# Mutating an antibody Fv against a cysteine methyltransferase

The target was a cysteine methyltransferase from Gammaproteobacteria, possibly a single domain of it.

Target sequence: MALSLDLKRSIWQVVASIPVGRVATYGQIASMAGQPGRARWVGRLLSELPQATTLPWHRVVNASGQITNPHALIQIQRLALEGIKVNNARLSLKQHQWQP

Starting Fv: VH: EVQLQESGPSLVKPSQTLSLTCSVTGDSVTSNMWSWIRKFPGNKLEYMGYILPSGSIYYHPSLKSRISITRDTSKNQYYLQLNSVTTEDTATYYCASNNLEVWGAGTTVTVSS VL: DIVLTQSPATLSVTPGDSVSLSCRASQSIFMELHWYQQKSHESPRLLIKYEFILHSGIPSRFSGSGSGTDFTLSINSVETEDFGMYFCQQTGTQPRTFGGGTKLEIK

This is the structural model for those sequences.
């Protein structure tokens, strides 16, 4: 089932707001976009983004701080460029989670 | 709260090196992406390059042979160096933050004999 | 490089008019189109990021729309402080490029 353009834009607006050096969880993004419980939809929508995008999909991780998407190596590299340390595909949400 | 201010010479002779400083207040020079942009006479803007929190750098391909962007964490500054300038490098130079959300005041540099 | 063509080059209006500024890209862009305002003797300021996202502190009379190659900045009921230059910028392809600008001036 496809999301409406308005719902997609709400999710992208929240993702675009994640500061450099901070991360958010899929569930956090969904909740802030008015779609609590829709974490899987956030993941699917982010997978539609062009590879070269500057929209910060790389700042989105799962609820345990783990990187589980098919492009994990690219995501880890982009997070490292922002000073975020990832060990065994996991980062510290305590240290890095966005608190808007 | 983040503020940026460019400083450097207003006049540079052809073939010399243009050196500019951007002073950052309200944020750490290592905590953000920092950019250099210039605006030519006639309102043409060019994205010259940027430095990332890791220290990794991007340069515009047309400038890659003559441009350098560096930073100094102890002074909370980052720098532009442009070698072998010509009159075509006459422009207003801006420093700017991530996604160009905050801009410095700009500094006009004239390249002239 | 992606070339951004802004039209018109100059737009003369009376305060209270609603206007649309065009930015056309030489290649399709997915969301990565941004808008800036620059008034005389000031630095540029960000208005709209990622095609439609209003930057913090920008009045709601500004909005962005478009897709593919055709993008529009709209100003609903122009105010006197809105006169100046408007630039679009793309970040979808390196190098990041700007349009040539539209001057919004008083009629």
């Amino acid at each position: 089932m496809a999301l409406s353009l308005d719902l997609k834009r709400s999710i992208w607006q929240v993702v675009a707001s994640i500061p450099v050096g901070r991360v958010a969880t899929y569930g956090q993004i969904a909740s802030m976009a008015g779609q609590p419980g829709r974490a899987r939809w956030v993941g699917r929508l982010l997978s539609e983004l062009p590879q070269a995008t500057t929209l910060p999909w790389h700042r989105v991780v799962n609820a345990s701080g783990q990187i589980t998407n098919p492009h994990a190596l690219i995501q880890i590299q982009r997070l490292a460029l922002e000073g975020i340390k990832v060990n065994n595909a996991r980062l510290s949400l305590k240290q890095h989670q966005w608190q808007p | 709260e983040v503020q940026l201010q460019e400083s450097g010479p207003s006049l540079v002779k052809p073939s010399q090196t243009l050196s500019l400083t951007c002073s950052v207040t309200g944020d750490s020079v290592t905590s953000n992406m920092w950019s250099w942009i210039r605006k030519f006479p006639g309102n043409k803007l060019e994205y010259m390059g940027y430095i990332l929190p890791s220290g990794s750098i991007y340069y515009h391909p047309s400038l890659k042979s003559r441009i350098s962007i560096t930073r100094d964490t102890s002074k909370n500054q980052y720098y532009l160096q442009l070698n072998s300038v010509t009159t075509e490098d006459t422009a207003t130079y801006y420093c700017a933050s991530n996604n160009l959300e905050v801009w410095g005041a700009g500094t006009t540099v004239t390249v002239s004999s | 490089d992606i070339v951004l063509t802004q039209s018109p080059a100059t737009l003369s209006v009376t305060p209270g008019d609603s206007v649309s500024l065009s930015c056309r890209a030489s290649q399709s862009i997915f969301m990565e189109l941004h808008w800036y305002q620059q008034k005389s003797h000031e630095s540029p300021r960000l208005l709209i990021k990622y095609e439609f996202i209003l930057h913090s502190g920008i009045p709601s009379r500004f909005s962005g729309s478009g897709s593919g190659t055709d993008f529009t900045l709209s100003i609903n009921s122009v105010e006197t402080e809105d006169f100046g230059m408007y630039f679009c910028q793309q970040t979808g392809t390196q190098p990041r490029t700007f349009g040539g600008g539209t001057k919004l001036e008083i009629k």

The site combined target helix residues (Arg9, Trp12, Gln13, Ala16, Ala80, Leu81, Glu82) with loop residues (Val20, Leu49, Pro50, Ala52 to Leu55, Gly83). Numbering runs sequentially along each chain rather than following an antibody scheme. All structures and outcomes were computed, and nothing was measured in a lab.

## Aspartate in place of heavy-chain Ser54

Ser54, in CDR-H2, lay against target Leu81, their backbones hydrogen-bonded. With aspartate swapped in, the Fv was predicted to bind far more weakly than the starting design. No reliable pose emerged. A charge may have been poorly tolerated beside the leucine.

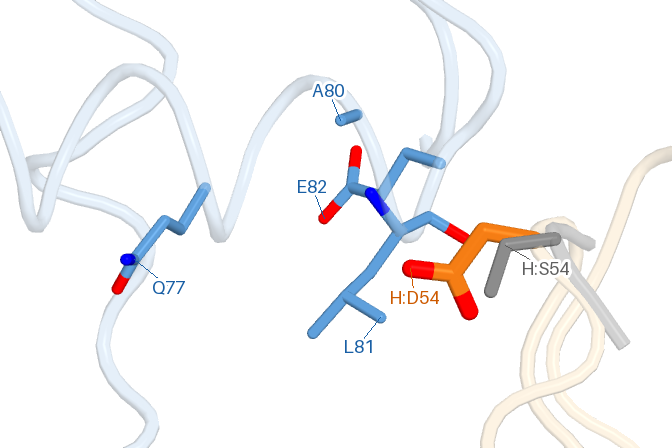
Aspartate in place of heavy-chain Ser54, overlaid on the earlier pose near target Leu81 and Glu82, with the old side chain gray, the new orange and target residues blue. In every panel, a dashed line is a polar contact in that particular model; the text counts only contacts that most of the models share.

## Arginine in place of light-chain Phe30

Phe30, in CDR-L1, rested on target Trp12, Leu49 and Pro50. The prediction flagged this candidate as probably looser than the starting design. Arginine kept only Pro50, suggesting that a flexible, charged side chain covered this hydrophobic patch poorly.

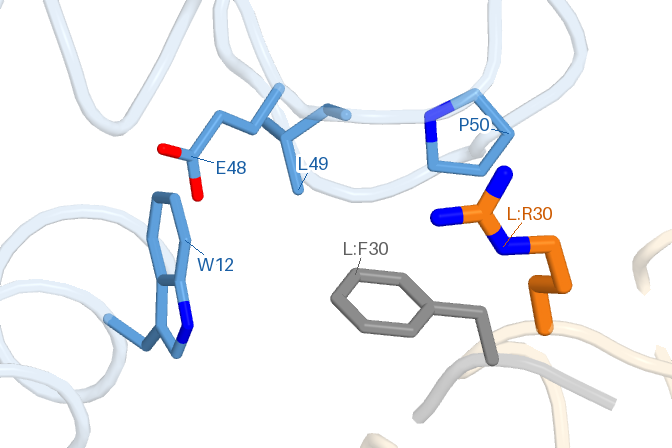
Arginine in place of light-chain Phe30, with target Trp12, Leu49 and Pro50.

## Leucine in place of light-chain Phe52

Phe52, in CDR-L2, packed against target Arg9 and Trp12. The variant's affinity was estimated to be far below the starting design's. The complex could not be modelled confidently. Leucine probably lacked the flat face that suits arginine and tryptophan neighbours.

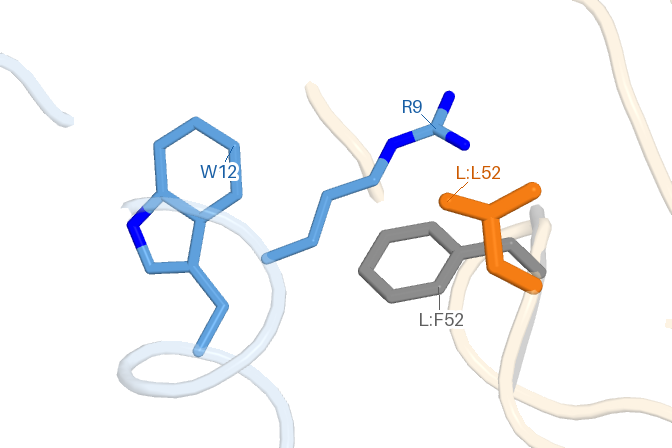
Leucine in place of light-chain Phe52, overlaid on the earlier pose with target Arg9 and Trp12.

## Valine in place of light-chain Ile53

Ile53 touched target Gln13. Swapping in valine gave a weaker predicted binder. Valine still reached Gln13, but the pose shifted: light-chain Glu32 lost target Thr53, and light-chain Tyr50 lost its hydrogen bond to the target Thr54 backbone. The longer side chain may have helped seat the Fv.

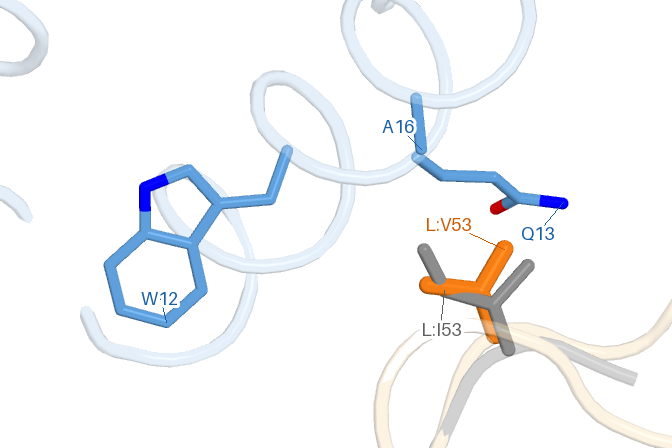
Valine in place of light-chain Ile53, with target Trp12, Gln13 and Ala16.

## Alanine in place of heavy-chain Pro53

Pro53 sat against target Val20 and Glu82. Modelling flagged this candidate as probably far looser than the starting design. Its placement was uncertain. Proline likely supplied both packing surface and a rigid CDR-H2 turn.

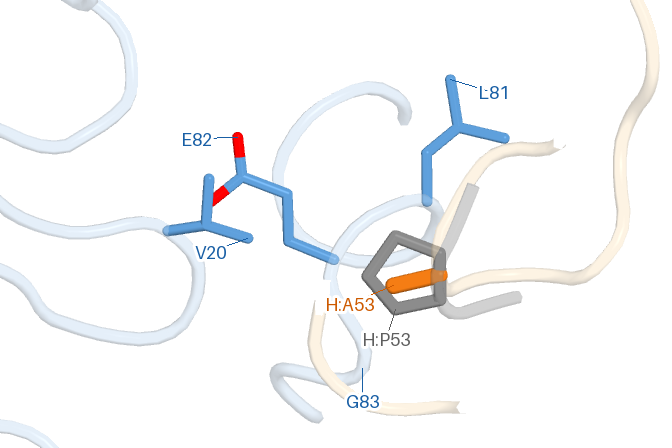
Alanine in place of heavy-chain Pro53, overlaid on the earlier pose with target Val20 and Glu82.

## Aspartate in place of heavy-chain Ser31

Ser31, in CDR-H1, only grazed target Val20. Estimated affinity stayed close to the starting design's, and the mutation was not kept. Aspartate was equally peripheral, which probably explained the indifference.

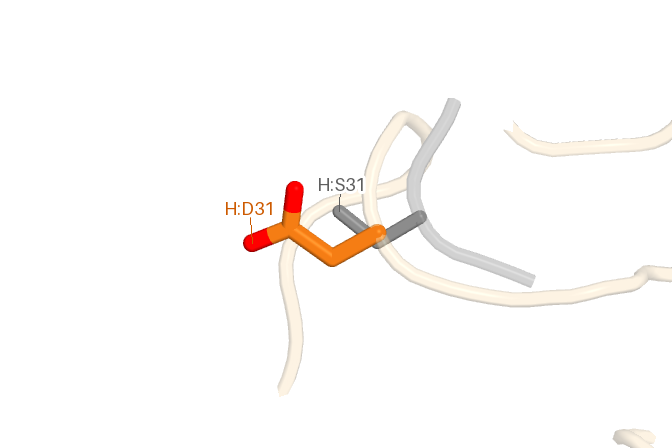
Aspartate in place of heavy-chain Ser31, with no target residue near enough to draw.

## Tyrosine in place of heavy-chain Leu52

Leu52, in CDR-H2, leaned on target Leu81. With tyrosine swapped in, the Fv was predicted to bind far more strongly, and this became the best design so far. Tyrosine packed against the same leucine, so the contacts alone did not explain the gain.

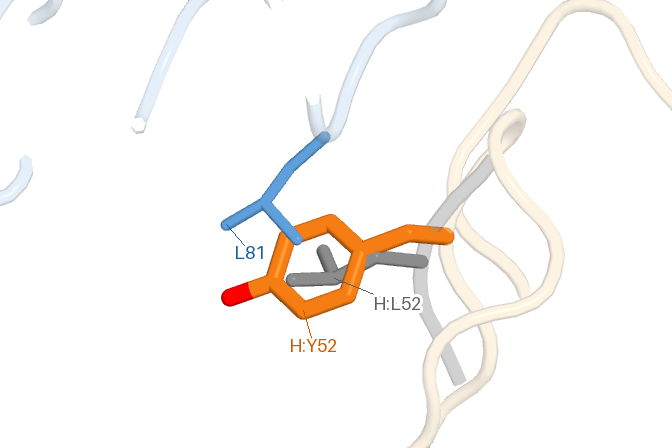
Tyrosine in place of heavy-chain Leu52, with target Leu81.

## Tryptophan in place of heavy-chain Asn98

Asn98, in CDR-H3, contacted target Val20. This candidate was predicted to be far looser than the best design so far. No dependable pose was found, perhaps because the indole was too large for the space.

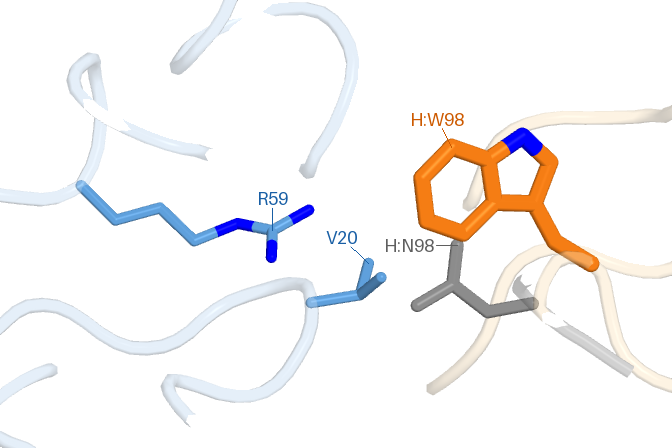
Tryptophan in place of heavy-chain Asn98, with target Val20 and Arg59.

## Phenylalanine in place of heavy-chain Tyr52

The newly introduced Tyr52 rested on target Leu81. Estimated affinity fell far below that of the best design so far. The Fv had no trustworthy placement. Only the hydroxyl had been removed, so a ring alone seemed insufficient, although no hydrogen bond from that hydroxyl to the target had appeared.

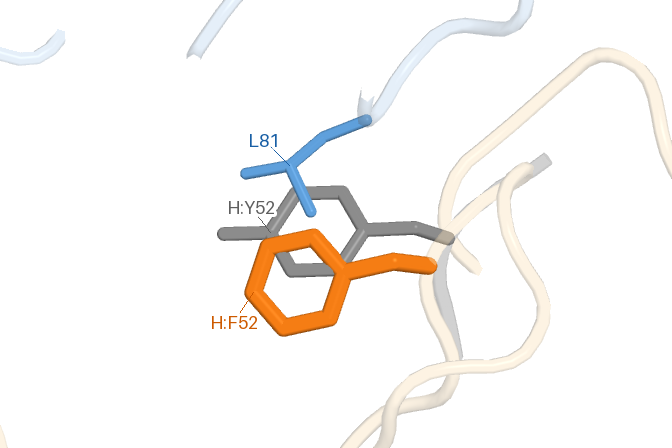
Phenylalanine in place of heavy-chain Tyr52, overlaid on the earlier pose with target Leu81.

## Tyrosine in place of heavy-chain Ser54

Ser54 now packed against target Leu81 and hydrogen-bonded to its backbone through both main chain and side chain. Swapping in tyrosine gave a far weaker predicted binder. The pose moved, and the ring settled on target Ile74 and Gln77. Heavy-chain Tyr52 lost Leu81, while heavy-chain Pro53 traded Val20 and Glu82 for it. Together with the aspartate result, this suggested a need for something small and neutral.

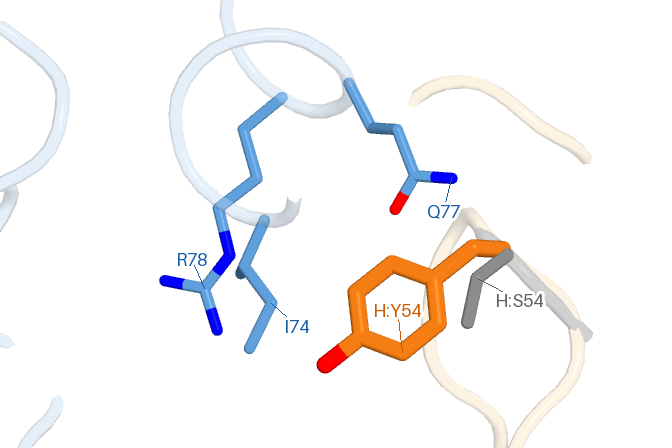
Tyrosine in place of heavy-chain Ser54, with the old binder overlaid on the new pose near target Ile74, Gln77 and Arg78.

## Phenylalanine in place of light-chain Ile53

Ile53 still touched target Gln13. The prediction flagged this candidate as probably indistinguishable from the best design so far, and isoleucine stayed. The ring reached target Arg9 and Trp12 as well as Gln13, but light-chain Phe52 lost Trp12, so gain and loss may have cancelled.

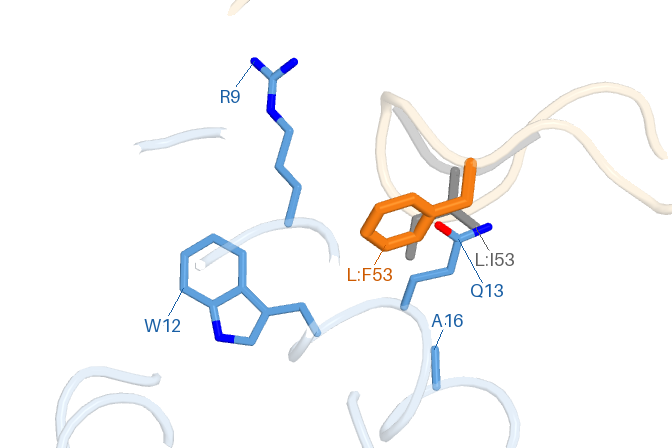
Phenylalanine in place of light-chain Ile53, with target Arg9, Trp12 and Gln13.

## Glycine in place of light-chain Tyr50

Tyr50, in CDR-L2, packed against target Ala16, Thr54 and Leu55, and hydrogen-bonded to Thr54 and the loop's backbone. The variant's affinity was estimated to be far lower than that of the best design so far. Glycine made no lasting contact, and light-chain Phe52 lost target Trp12. Neighbours picked up contacts with Thr54 and Leu55, but apparently could not replace the ring and hydroxyl.

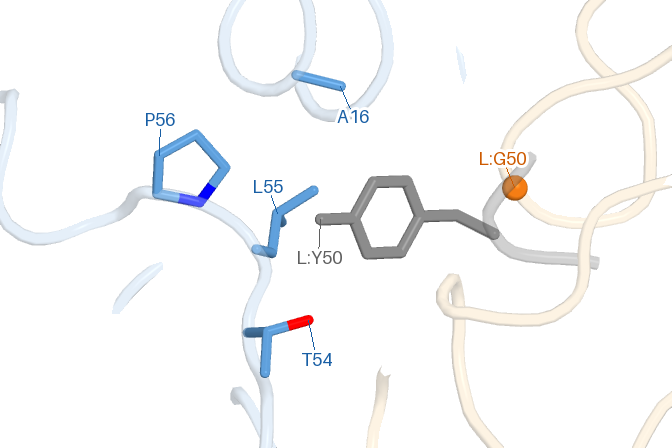
Glycine in place of light-chain Tyr50, with target Ala16, Thr54 and Leu55.

## Tyrosine in place of light-chain Phe52

Phe52 lay against target Arg9 and Trp12. With tyrosine swapped in, predicted binding was weaker. The new ring kept only Arg9, and light-chain Tyr50 lost its hold on target Thr54. The hydroxyl may have displaced the ring and disturbed the loop.

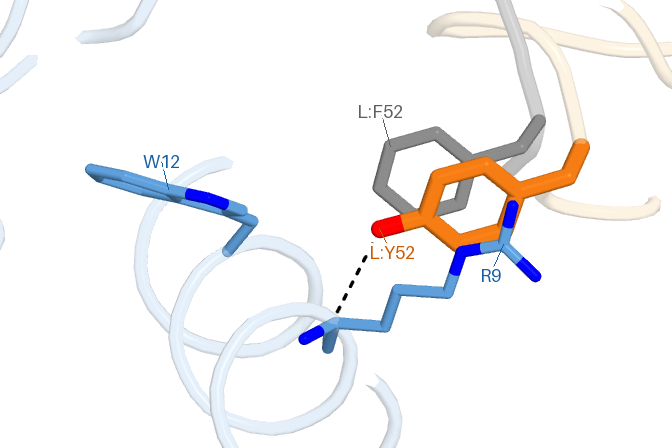
Tyrosine in place of light-chain Phe52, with target Arg9 and Trp12.

## Isoleucine in place of light-chain Met31

Met31, in CDR-L1, contacted target Trp12. Modelling flagged this candidate as probably tighter, and it became the best design so far. Isoleucine kept Trp12, while light-chain Thr91 gained packing against target Thr54. The stiffer, branched side chain may have seated the light chain more snugly.

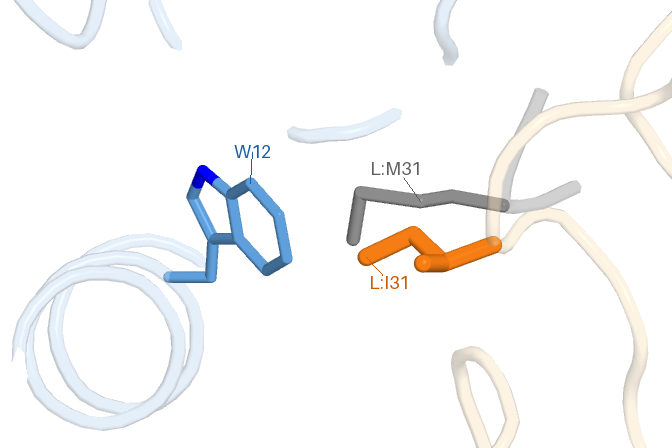
Isoleucine in place of light-chain Met31, with target Trp12.

## Aspartate in place of light-chain Glu32

Glu32 packed against and hydrogen-bonded to target Thr53 and Thr54. Estimated affinity was close to that of the best design so far, and glutamate stayed. The shorter aspartate kept Thr53 and the Thr54 backbone bond but lost the Thr54 side chain. Light-chain Phe30 gained contact with Thr53, possibly compensating.

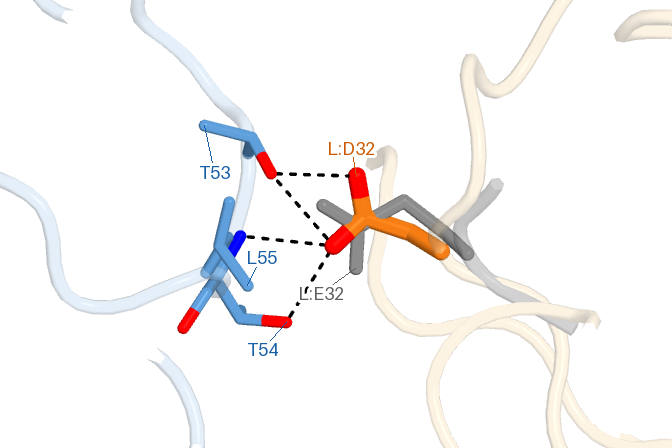
Aspartate in place of light-chain Glu32, with target Thr53, Thr54 and Leu55.

## The final design

The best design overall carried tyrosine in place of heavy-chain Leu52 and isoleucine in place of light-chain Met31. It was predicted to bind far more strongly than the start, with a confidently modelled interface.

Final Fv: VH: EVQLQESGPSLVKPSQTLSLTCSVTGDSVTSNMWSWIRKFPGNKLEYMGYIYPSGSIYYHPSLKSRISITRDTSKNQYYLQLNSVTTEDTATYYCASNNLEVWGAGTTVTVSS VL: DIVLTQSPATLSVTPGDSVSLSCRASQSIFIELHWYQQKSHESPRLLIKYEFILHSGIPSRFSGSGSGTDFTLSINSVETEDFGMYFCQQTGTQPRTFGGGTKLEIK

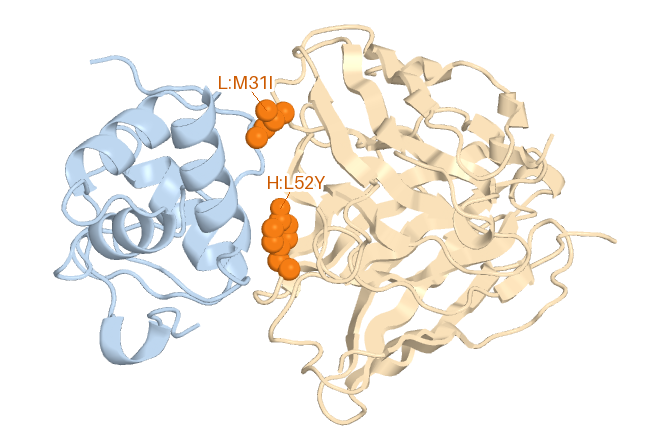
The final complex, with the target pale blue, the binder pale orange and the mutated side chains as orange spheres.

## What this target wants from a binder

Around target Val20, Leu81 and Glu82, the predictions favored heavy-chain Tyr52, a rigid Pro53, a small, neutral Ser54 and a compact Asn98.

Around target Trp12, they favored hydrophobic light-chain residues: Phe30, Ile31, Phe52, and isoleucine or phenylalanine at 53. The target's Thr53 to Leu55 loop suited hydrogen-bonding partners, namely light-chain Tyr50 and either acidic residue at 32. Light-chain Thr91 also bonded to Thr54, and light-chain Glu51 formed a salt bridge with target Arg9, though neither was varied.

The predictions argued against charge at light-chain 30 or heavy-chain 54, bulk at heavy-chain 54 or 98, and shrinking light-chain Tyr50 or Ile53. They also disfavored treating tyrosine and phenylalanine as interchangeable: heavy-chain 52 preferred the hydroxyl, while light-chain 52 did better without it.